Scientist: The binder covers a mostly helical surface, where hydrophobic side chains lie among charged ones, on a CARD domain-containing protein from Plectus sambesii.

The target sequence, possibly one domain of that protein, is: MDELKQKAIRHHYADLVDSINSLRVMDYLANLLSSEEMDSIRKSQLTPQDRTRELIAILFRKNEQLRPFERFIIALEETDINHRAMAKAILKTYVCVLLVRQKTL

The starting binder is a nanobody: EVQLVESGGGLVQPGGSLRLSCAASGFTFSSYSMSWVRQAPGKGLEWIGRILPDGFPAYNPSLQSLVTISRDNSKNTLYLQMNSLRAEDTATYYCARHDDLELEDDYWGQGTTVTVSS

Modelled complex:
């Protein structure tokens, strides 16, 4: 995943870990994630928070050409209204990071 | 003017297949994500999926095995392939343009009706 997209997600990391249902979000990502990656998140010994940490770590390692950020935004948006609000907050942060980068370049 | 026109609906038998098309005009189609949404009689809207500008789709998990979304940016056309159709797939099917900044579908077609009946 692109560094500025990662930065936008990291800005909301605590809220993501505390607030999202990573199992529901992961269902929207089945055409991005391997079976092994999905199984690692589904492990019964993981807390809900650890599942979210693992999901984010996997997404950060995905090739940018697979559009992992955009697919994560879609997955959040379509999960429910509370996840959609999180998606919108992350996207707003990403736009702000892009604008700051353009002014310094 | 933004226009989206769905086509390919009609009567189909259970177990059949159907491909819907959405012809887009009045905007740069290749720059937008596109959505398919359906509404069964007397029901609310059900999101089917979305396709990114570069052709990467995302699906409603409950429909993922039944549907395939594709696009042809050279023809300004969005597609929905449906297989193994059931009576519960009877609905009006809409294409919509997605605003990736506001995270909403901002322009909708008029819909095409699919009826699955013996």
């Amino acid at each position: 995943m692109d560094e500025l997209k990662q930065k936008a997600i990291r800005h909301h990391y605590a809220d993501l870990v505390d607030s999202i249902n990573s199992l529901r979000v992961m269902d929207y990502l089945a055409n991005l994630l391997s079976s092994e990656e999905m199984d690692s998140i589904r492990k019964s010994q993981l807390t809900p928070q650890d599942r979210t940490r693992e999901l984010i770590a996997i997404l950060f390692r995905k090739n940018e050409q697979l559009r992992p950020f955009e697919r994560f935004i879609i997955a959040l948006e379509e999960t429910d209204i509370n996840h959609r609000a999180m998606a919108k907050a992350i996207l707003k942060t990403y736009v702000c990071v892009l604008l700051v980068r353009q002014k310094t370049l | 003017e933004v226009q989206l026109v769905e086509s390919g609906g009609g009567l189909v038998q259970p177990g059949g297949s159907l491909r819907l098309s959405c012809a887009a005009s009045g905007f740069t189609f290749s720059s937008y994500s596109m959505s398919w949404v359906r509404q069964a009689p007397g029901k609310g809207l059900e999101w089917i999926g979305r396709i990114l500008p570069d052709g990467f789709p995302a699906y409603n998990p409950s429909l993922q095995s039944l549907v395939t979304i594709s696009r042809d940016n050279s023809k300004n056309t969005l597609y929905l392939q449906m297989n193994s159709l059931r009576a519960e797939d009877t609905a009006t099917y809409y294409c919509a343009r997605h605003d990736d900044l506001e995270l909403e579908d901002d322009y909708w077609g008029q819909g095409t009706t699919v009826t699955v009946s013996s």

Colleague: Every structure and binding outcome here is computed from a model of the interface, not measured. Numbering runs sequentially along each chain, with no antibody scheme.

Scientist: Each trial mutates the best binder so far, the parent sequence. What does p.Ala58His with p.Leu103Glu do?

Colleague: Ala58, in the binder's CDR2 loop, touches target Ile74. Leu103, in CDR3, rests against target Ile73, Glu77, Ala87, Lys88 and Leu91, with a backbone hydrogen bond to Arg84. Predicted affinity decreases sharply, and no reliable pose emerges. A carboxylate probably suits that largely nonpolar site poorly, though either mutation could be responsible.

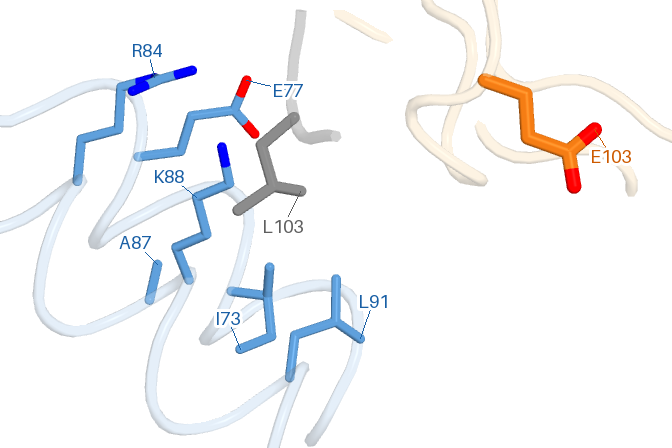
The p.Leu103Glu variant is overlaid on the parent pose, with the old side chain gray, the new one orange, and target residues including Ile73, Glu77 and Leu91 blue. Throughout, dashed lines are the polar contacts of just the one model drawn; some don't hold up in repeat predictions, and the text doesn't count them.

Scientist: What about p.Arg50Asn with p.Phe56Ser, in CDR2?

Colleague: Arg50 lies against target Ile74 and forms salt bridges with Glu77 and Glu78, while Phe56 covers target Gln65, Leu66, Arg67 and Arg71. The pair is expected to hurt badly. The binder has no convincing placement, plausibly because a positive charge and an aromatic surface disappear together.

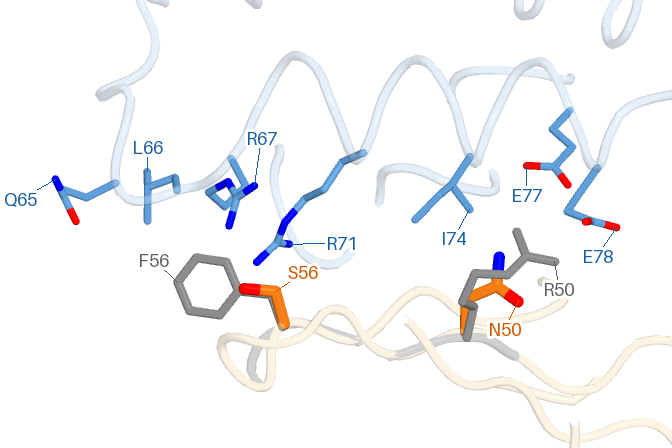
Here p.Arg50Asn and p.Phe56Ser are overlaid on the parent pose near target Arg67, Arg71, Glu77 and Glu78.

Scientist: And p.Leu101Lys with p.Glu104Tyr, in CDR3?

Colleague: Leu101 only grazes target Leu91 and Val95, as Glu104 does target Glu77 and Arg84. Predicted binding is much weaker, with no dependable pose. Such light contacts don't explain the loss.

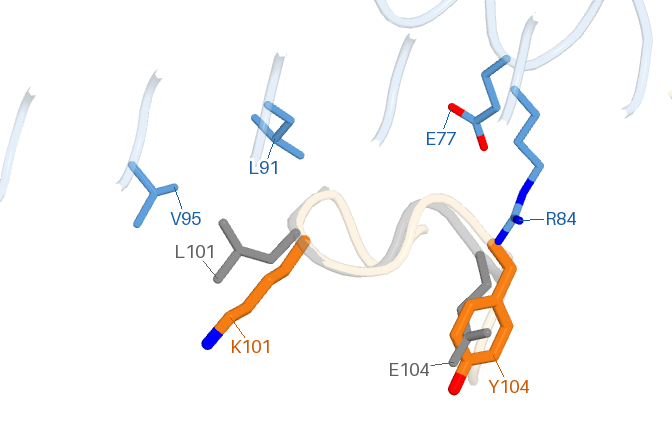
The parent pose carries p.Leu101Lys and p.Glu104Tyr beside target Glu77, Arg84, Leu91 and Val95.

Scientist: How does p.Glu102Trp with p.Glu104Gln fare?

Colleague: Glu102 has a salt bridge to target Lys88 and a backbone hydrogen bond to Arg84; binder Glu104 is peripheral. Predicted affinity decreases greatly, leaving the pose uncertain. Lost negative charge or added bulk may disturb CDR3.

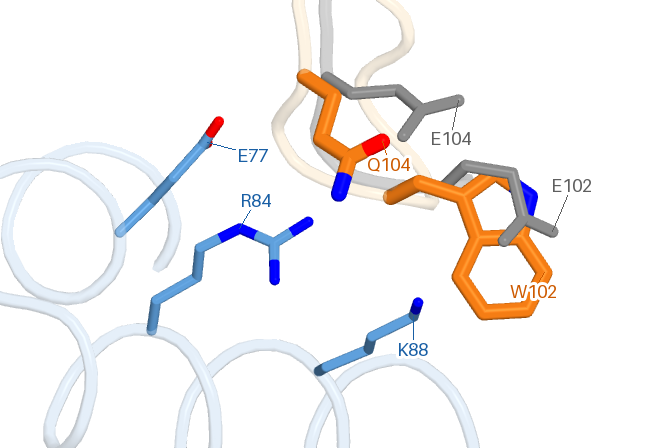
An overlay on the parent pose shows p.Glu102Trp and p.Glu104Gln with target Glu77, Arg84 and Lys88.

Scientist: What happens with p.Arg50Tyr alone?

Colleague: This replaces the arginine paired with target Glu77 and Glu78, and predicted binding is far weaker. There is no trustworthy pose to inspect, but a neutral ring presumably cannot satisfy that acidic patch.

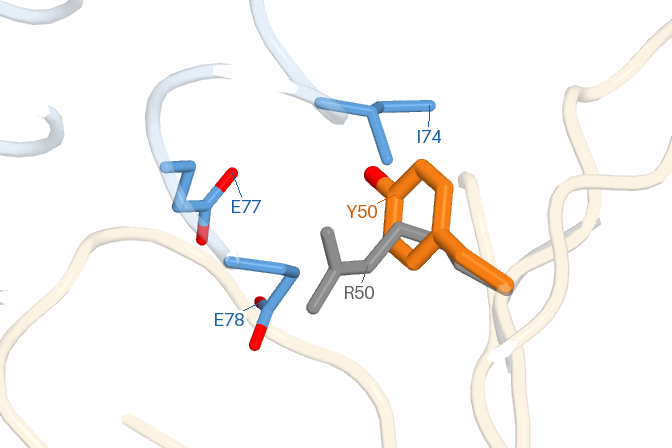
The p.Arg50Tyr variant is laid onto the parent pose near target Ile74, Glu77 and Glu78.

Scientist: And p.Ala58Val alone?

Colleague: Alanine's methyl group reaches only target Ile74. With valine, predicted affinity increases, and this becomes the parent sequence. Val58 also meets target Tyr28 and Arg71, so its compact branch probably fills space that alanine leaves empty.

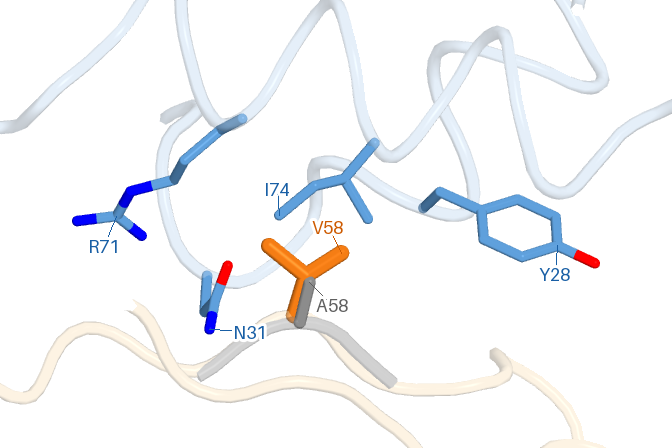
The p.Ala58Val site appears with target Tyr28, Asn31, Arg71 and Ile74.

Scientist: What follows from p.Leu52Thr with p.Val58Phe?

Colleague: Leu52, in CDR2, contacts target Arg67, Glu70 and Ile74, and Val58 has the contacts just described. Predicted affinity decreases steeply, without a credible pose. Phenylalanine may crowd its site, or threonine may offer too little nonpolar surface.

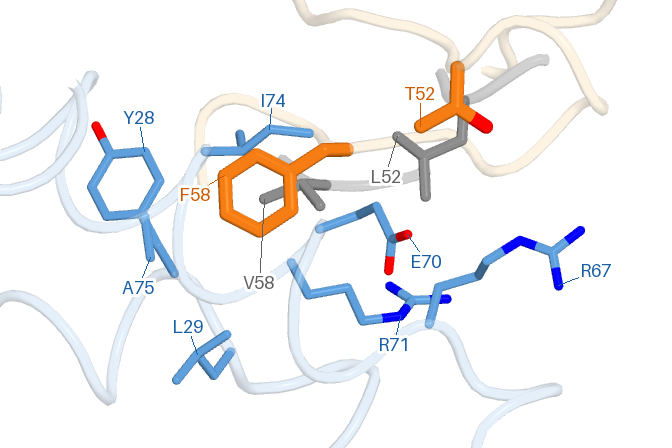
Mutations p.Leu52Thr and p.Val58Phe are drawn with target Tyr28, Arg67, Glu70, Arg71 and Ile74.

Scientist: What about p.Asp54Gln with p.His98Tyr?

Colleague: Asp54, in CDR2, touches and forms a salt bridge with target Arg67; His98, in CDR3, hydrogen-bonds to target Glu77. The combination is expected to help, and both mutations are carried forward. Gln54 still touches target Arg67 without the salt bridge, while Tyr98 keeps the hydrogen bond and also leans on target Glu77. That packing may contribute, but the contacts don't fully explain the gain: binder Glu102 loses its bonds to target Arg84 and Lys88, and binder Leu103 leaves target Glu77.

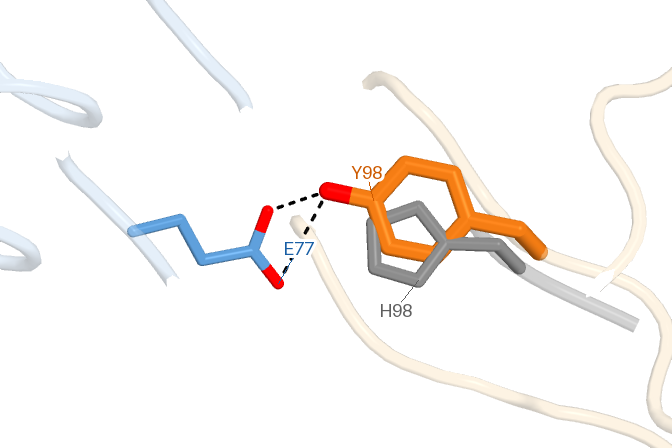
The p.His98Tyr site is shown beside target Glu77.

Scientist: How does p.Leu103His do?

Colleague: Leu103 still sits against target Ile73, Ala87, Lys88 and Leu91, with its backbone bond to Arg84. Predicted binding is much weaker, and the placement is unresolved. A rigid, polar ring likely fits this greasy site poorly.

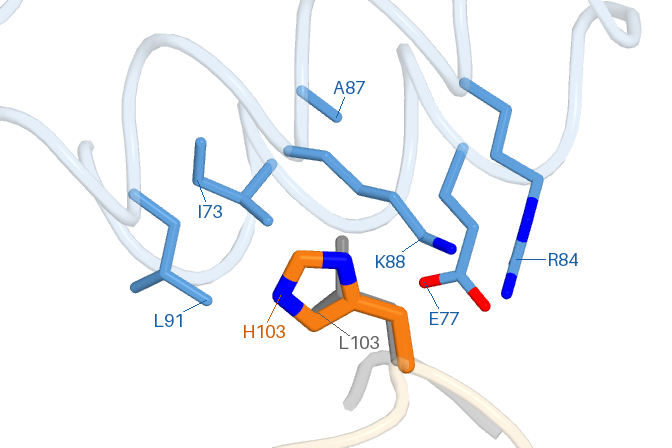
Overlaid on the parent pose, p.Leu103His appears among target Ile73, Ala87, Lys88 and Leu91.

Scientist: And p.Asp100Met with p.Leu103Met?

Colleague: Asp100, in CDR3, just brushes target Leu91, and Leu103 sits as before. Predicted affinity increases, so both enter the parent sequence. Met100 now rests on target Leu91. Met103 contacts target Glu77, Ala87 and Lys88 and keeps the backbone bond to Arg84, although binder Pro57 loses its backbone bond to target Asn31. The flexible, nonpolar methionines may cover this surface better together; neither can be credited alone.

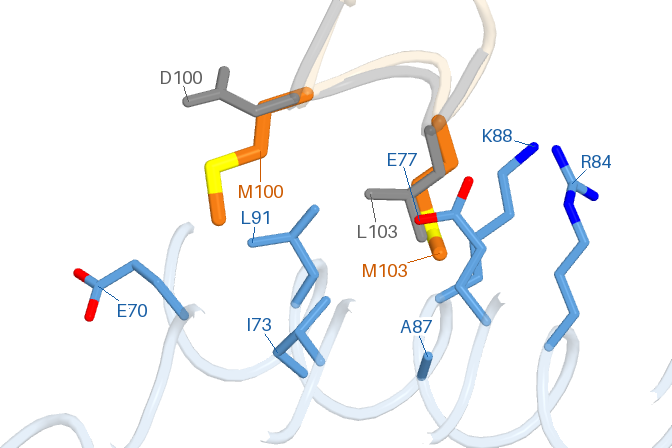
Mutations p.Asp100Met and p.Leu103Met appear with target Glu77, Arg84, Ala87, Lys88 and Leu91.

Scientist: What does p.Tyr98Pro do?

Colleague: Tyr98 lies against target Glu77 and hydrogen-bonds to it. The mutation is expected to hurt severely, and no reliable pose results. Proline cannot donate that bond and may distort the start of CDR3.

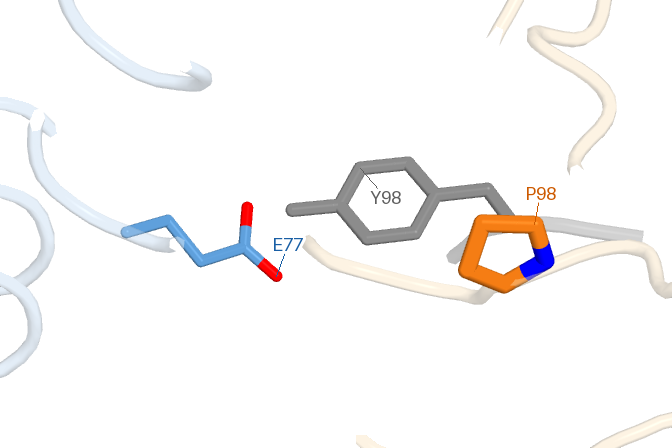
The p.Tyr98Pro variant is superimposed on the parent pose beside target Glu77.

Scientist: And p.Glu102Asp?

Colleague: Glu102 now only skims target Arg84 and Lys88. Predicted binding is essentially unchanged, and the parent sequence stays. Asp102 is similarly peripheral, so shortening the side chain while keeping its charge seems to matter little.

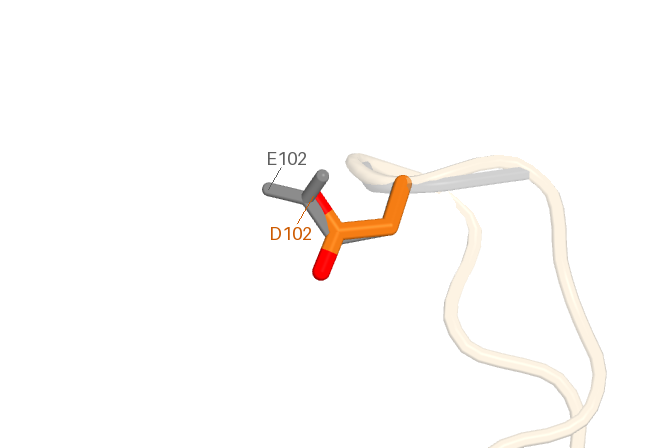
The p.Glu102Asp site is shown with no target residue near enough to draw.

Scientist: What about p.Arg50His with p.Pro57Asn?

Colleague: Arg50 bridges to target Glu77 and Glu78, while Pro57, in CDR2, scarcely reaches target Asn31. Predicted affinity decreases sharply. His50 keeps target Ile74 but forms no salt bridge, the likeliest cause, even though Asn57 gains a backbone bond to target Asn31. Binder Trp47 and Leu52 also lose target Ile74 and Glu70, respectively, and binder Met100 moves from target Leu91 to Glu70.

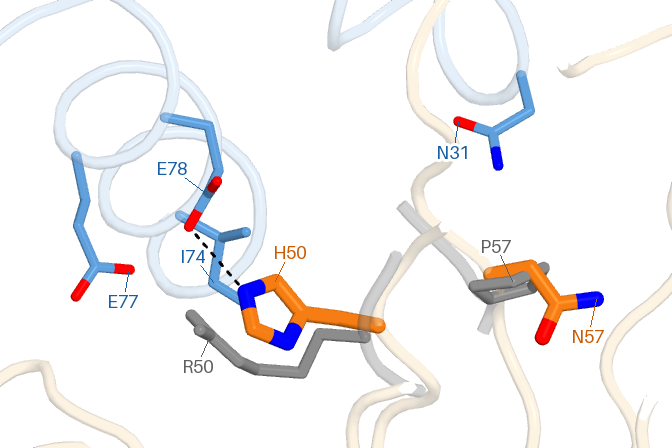
Mutations p.Arg50His and p.Pro57Asn are drawn with target Asn31, Ile74, Glu77 and Glu78.

Scientist: How does p.Arg50Lys compare?

Colleague: Those same salt bridges and the contact with target Ile74 are at stake. Predicted affinity holds about level, and the parent sequence keeps arginine. Lys50 retains target Ile74 and the bridge to Glu78, while binder Met100 trades target Leu91 for Glu70 and Ile74. Set beside asparagine, tyrosine and histidine, this suggests that positive charge is the main requirement.

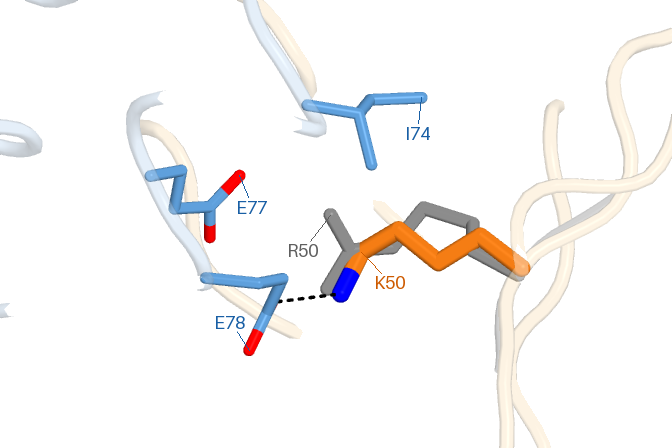
The p.Arg50Lys site appears with target Ile74, Glu77 and Glu78.

Scientist: What if p.Val58Ala and p.Met103Leu restore the starting residues there?

Colleague: Val58 touches target Tyr28, Arg71 and Ile74; Met103 touches target Glu77, Ala87 and Lys88. Predicted binding is far weaker. Ala58 hardly reaches the target, and binder Trp47 loses target Ile74, though binder Pro57 regains its bond to target Asn31. Leu103 remains extensively packed, so I suspect the gap at binder position 58, but this trial doesn't isolate it.

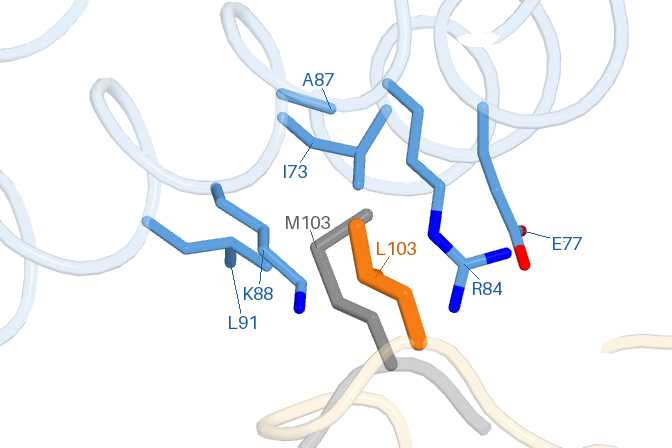
The p.Met103Leu site is shown among target Ile73, Glu77, Arg84, Ala87, Lys88 and Leu91.

Scientist: And p.Pro57Ser?

Colleague: Pro57 makes only glancing contact with target Asn31. The expected effect is neutral, so proline stays. Serine makes similarly little contact, suggesting that this side chain contributes little.

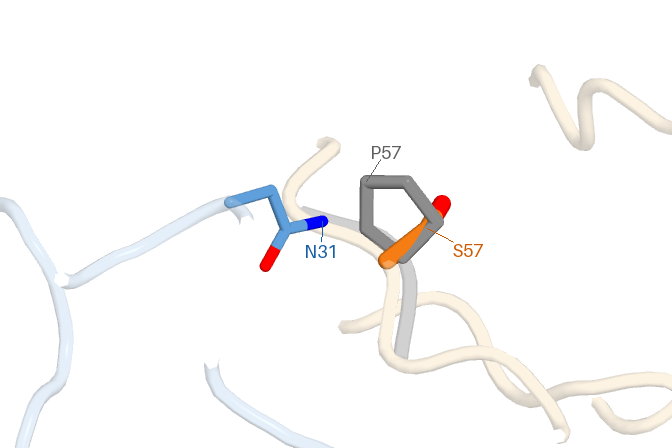
The p.Pro57Ser site appears beside target Asn31.

Scientist: What comes of p.Val58Leu with p.Leu101His?

Colleague: Val58 sits among target Tyr28, Arg71 and Ile74, and Leu101 grazes target Val95. Predicted affinity decreases greatly. The binder shifts, placing Leu58 on target Leu91 and His101 near target Arg67. Binder Trp47 and Arg50 lose target Ile74, and binder Leu52 loses target Glu70. Leucine may not fit valine's space, although the earlier trial that changes binder Leu101 also fares badly.

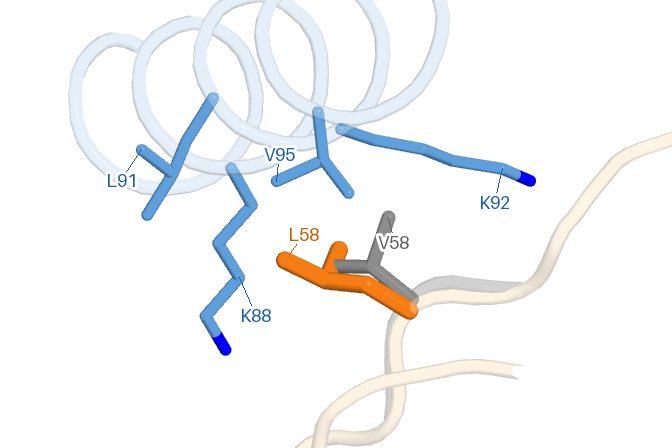
With the old binder laid onto the new pose, p.Val58Leu appears near target Lys88, Leu91, Lys92 and Val95.

Scientist: And p.Phe56Leu with p.Val58Ile?

Colleague: Phe56 spans target Gln65, Leu66, Arg67 and Arg71, and Val58 sits as before. Predicted binding is weaker, so neither is kept. Leu56 loses target Gln65, Ile58 keeps valine's partners, and binder Pro57 regains its backbone bond to target Asn31. Losing the broad ring may be the cost, though isoleucine's extra bulk could contribute.

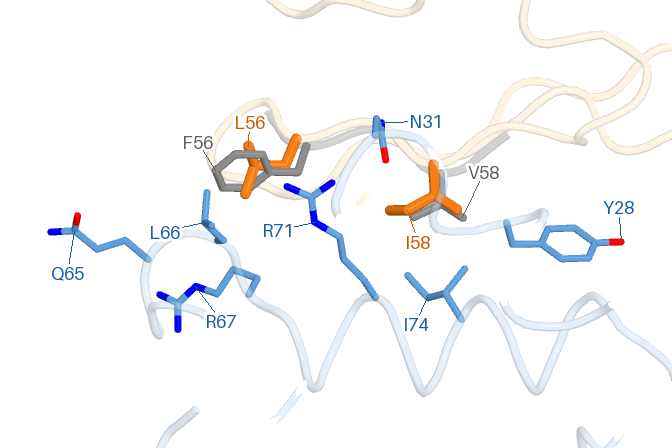
Mutations p.Phe56Leu and p.Val58Ile are drawn with target Tyr28, Gln65, Leu66, Arg67, Arg71 and Ile74.

Scientist: Which design comes out best overall?

Colleague: The one carrying p.Asp54Gln, p.Ala58Val, p.His98Tyr, p.Asp100Met and p.Leu103Met. Its predicted binding is far stronger than the starting nanobody's, and its interface is modelled with confidence.

Its sequence is: EVQLVESGGGLVQPGGSLRLSCAASGFTFSSYSMSWVRQAPGKGLEWIGRILPQGFPVYNPSLQSLVTISRDNSKNTLYLQMNSLRAEDTATYYCARYDMLEMEDDYWGQGTTVTVSS

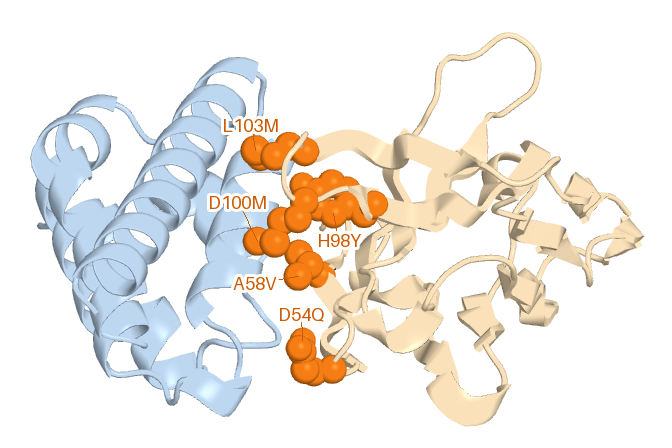
The whole final complex shows the target in pale blue, the binder in pale orange, and side chains that differ from the start as orange spheres.

Scientist: So what does this target want from a binder?

Colleague: The predictions favor a positive side chain, arginine or lysine, at binder position 50, facing target Glu77 and Glu78. Around it they favor close nonpolar packing: binder Trp47, Leu52 and a compact Val58 converge on target Ile74, binder Pro61 meets target Asp27 and Tyr28, and the binder's aromatic Phe56 covers target Gln65 through Arg67 and Arg71.

In CDR3, they favor Tyr98 bonding to target Glu77, a gain seen together with binder Gln54, and flexible hydrophobic residues at binder positions 100 and 103 against target Ala87, Lys88 and Leu91. The binder tolerates serine at 57 and aspartate at 102.

They disfavor a neutral residue at binder position 50, proline at 98 and a polar or charged residue at 103. Anything larger than valine at 58 is suspect, though that evidence comes only from paired mutations. Light contact is no guarantee of freedom either, since changing binder Leu101 and Glu104 together is expected to hurt badly.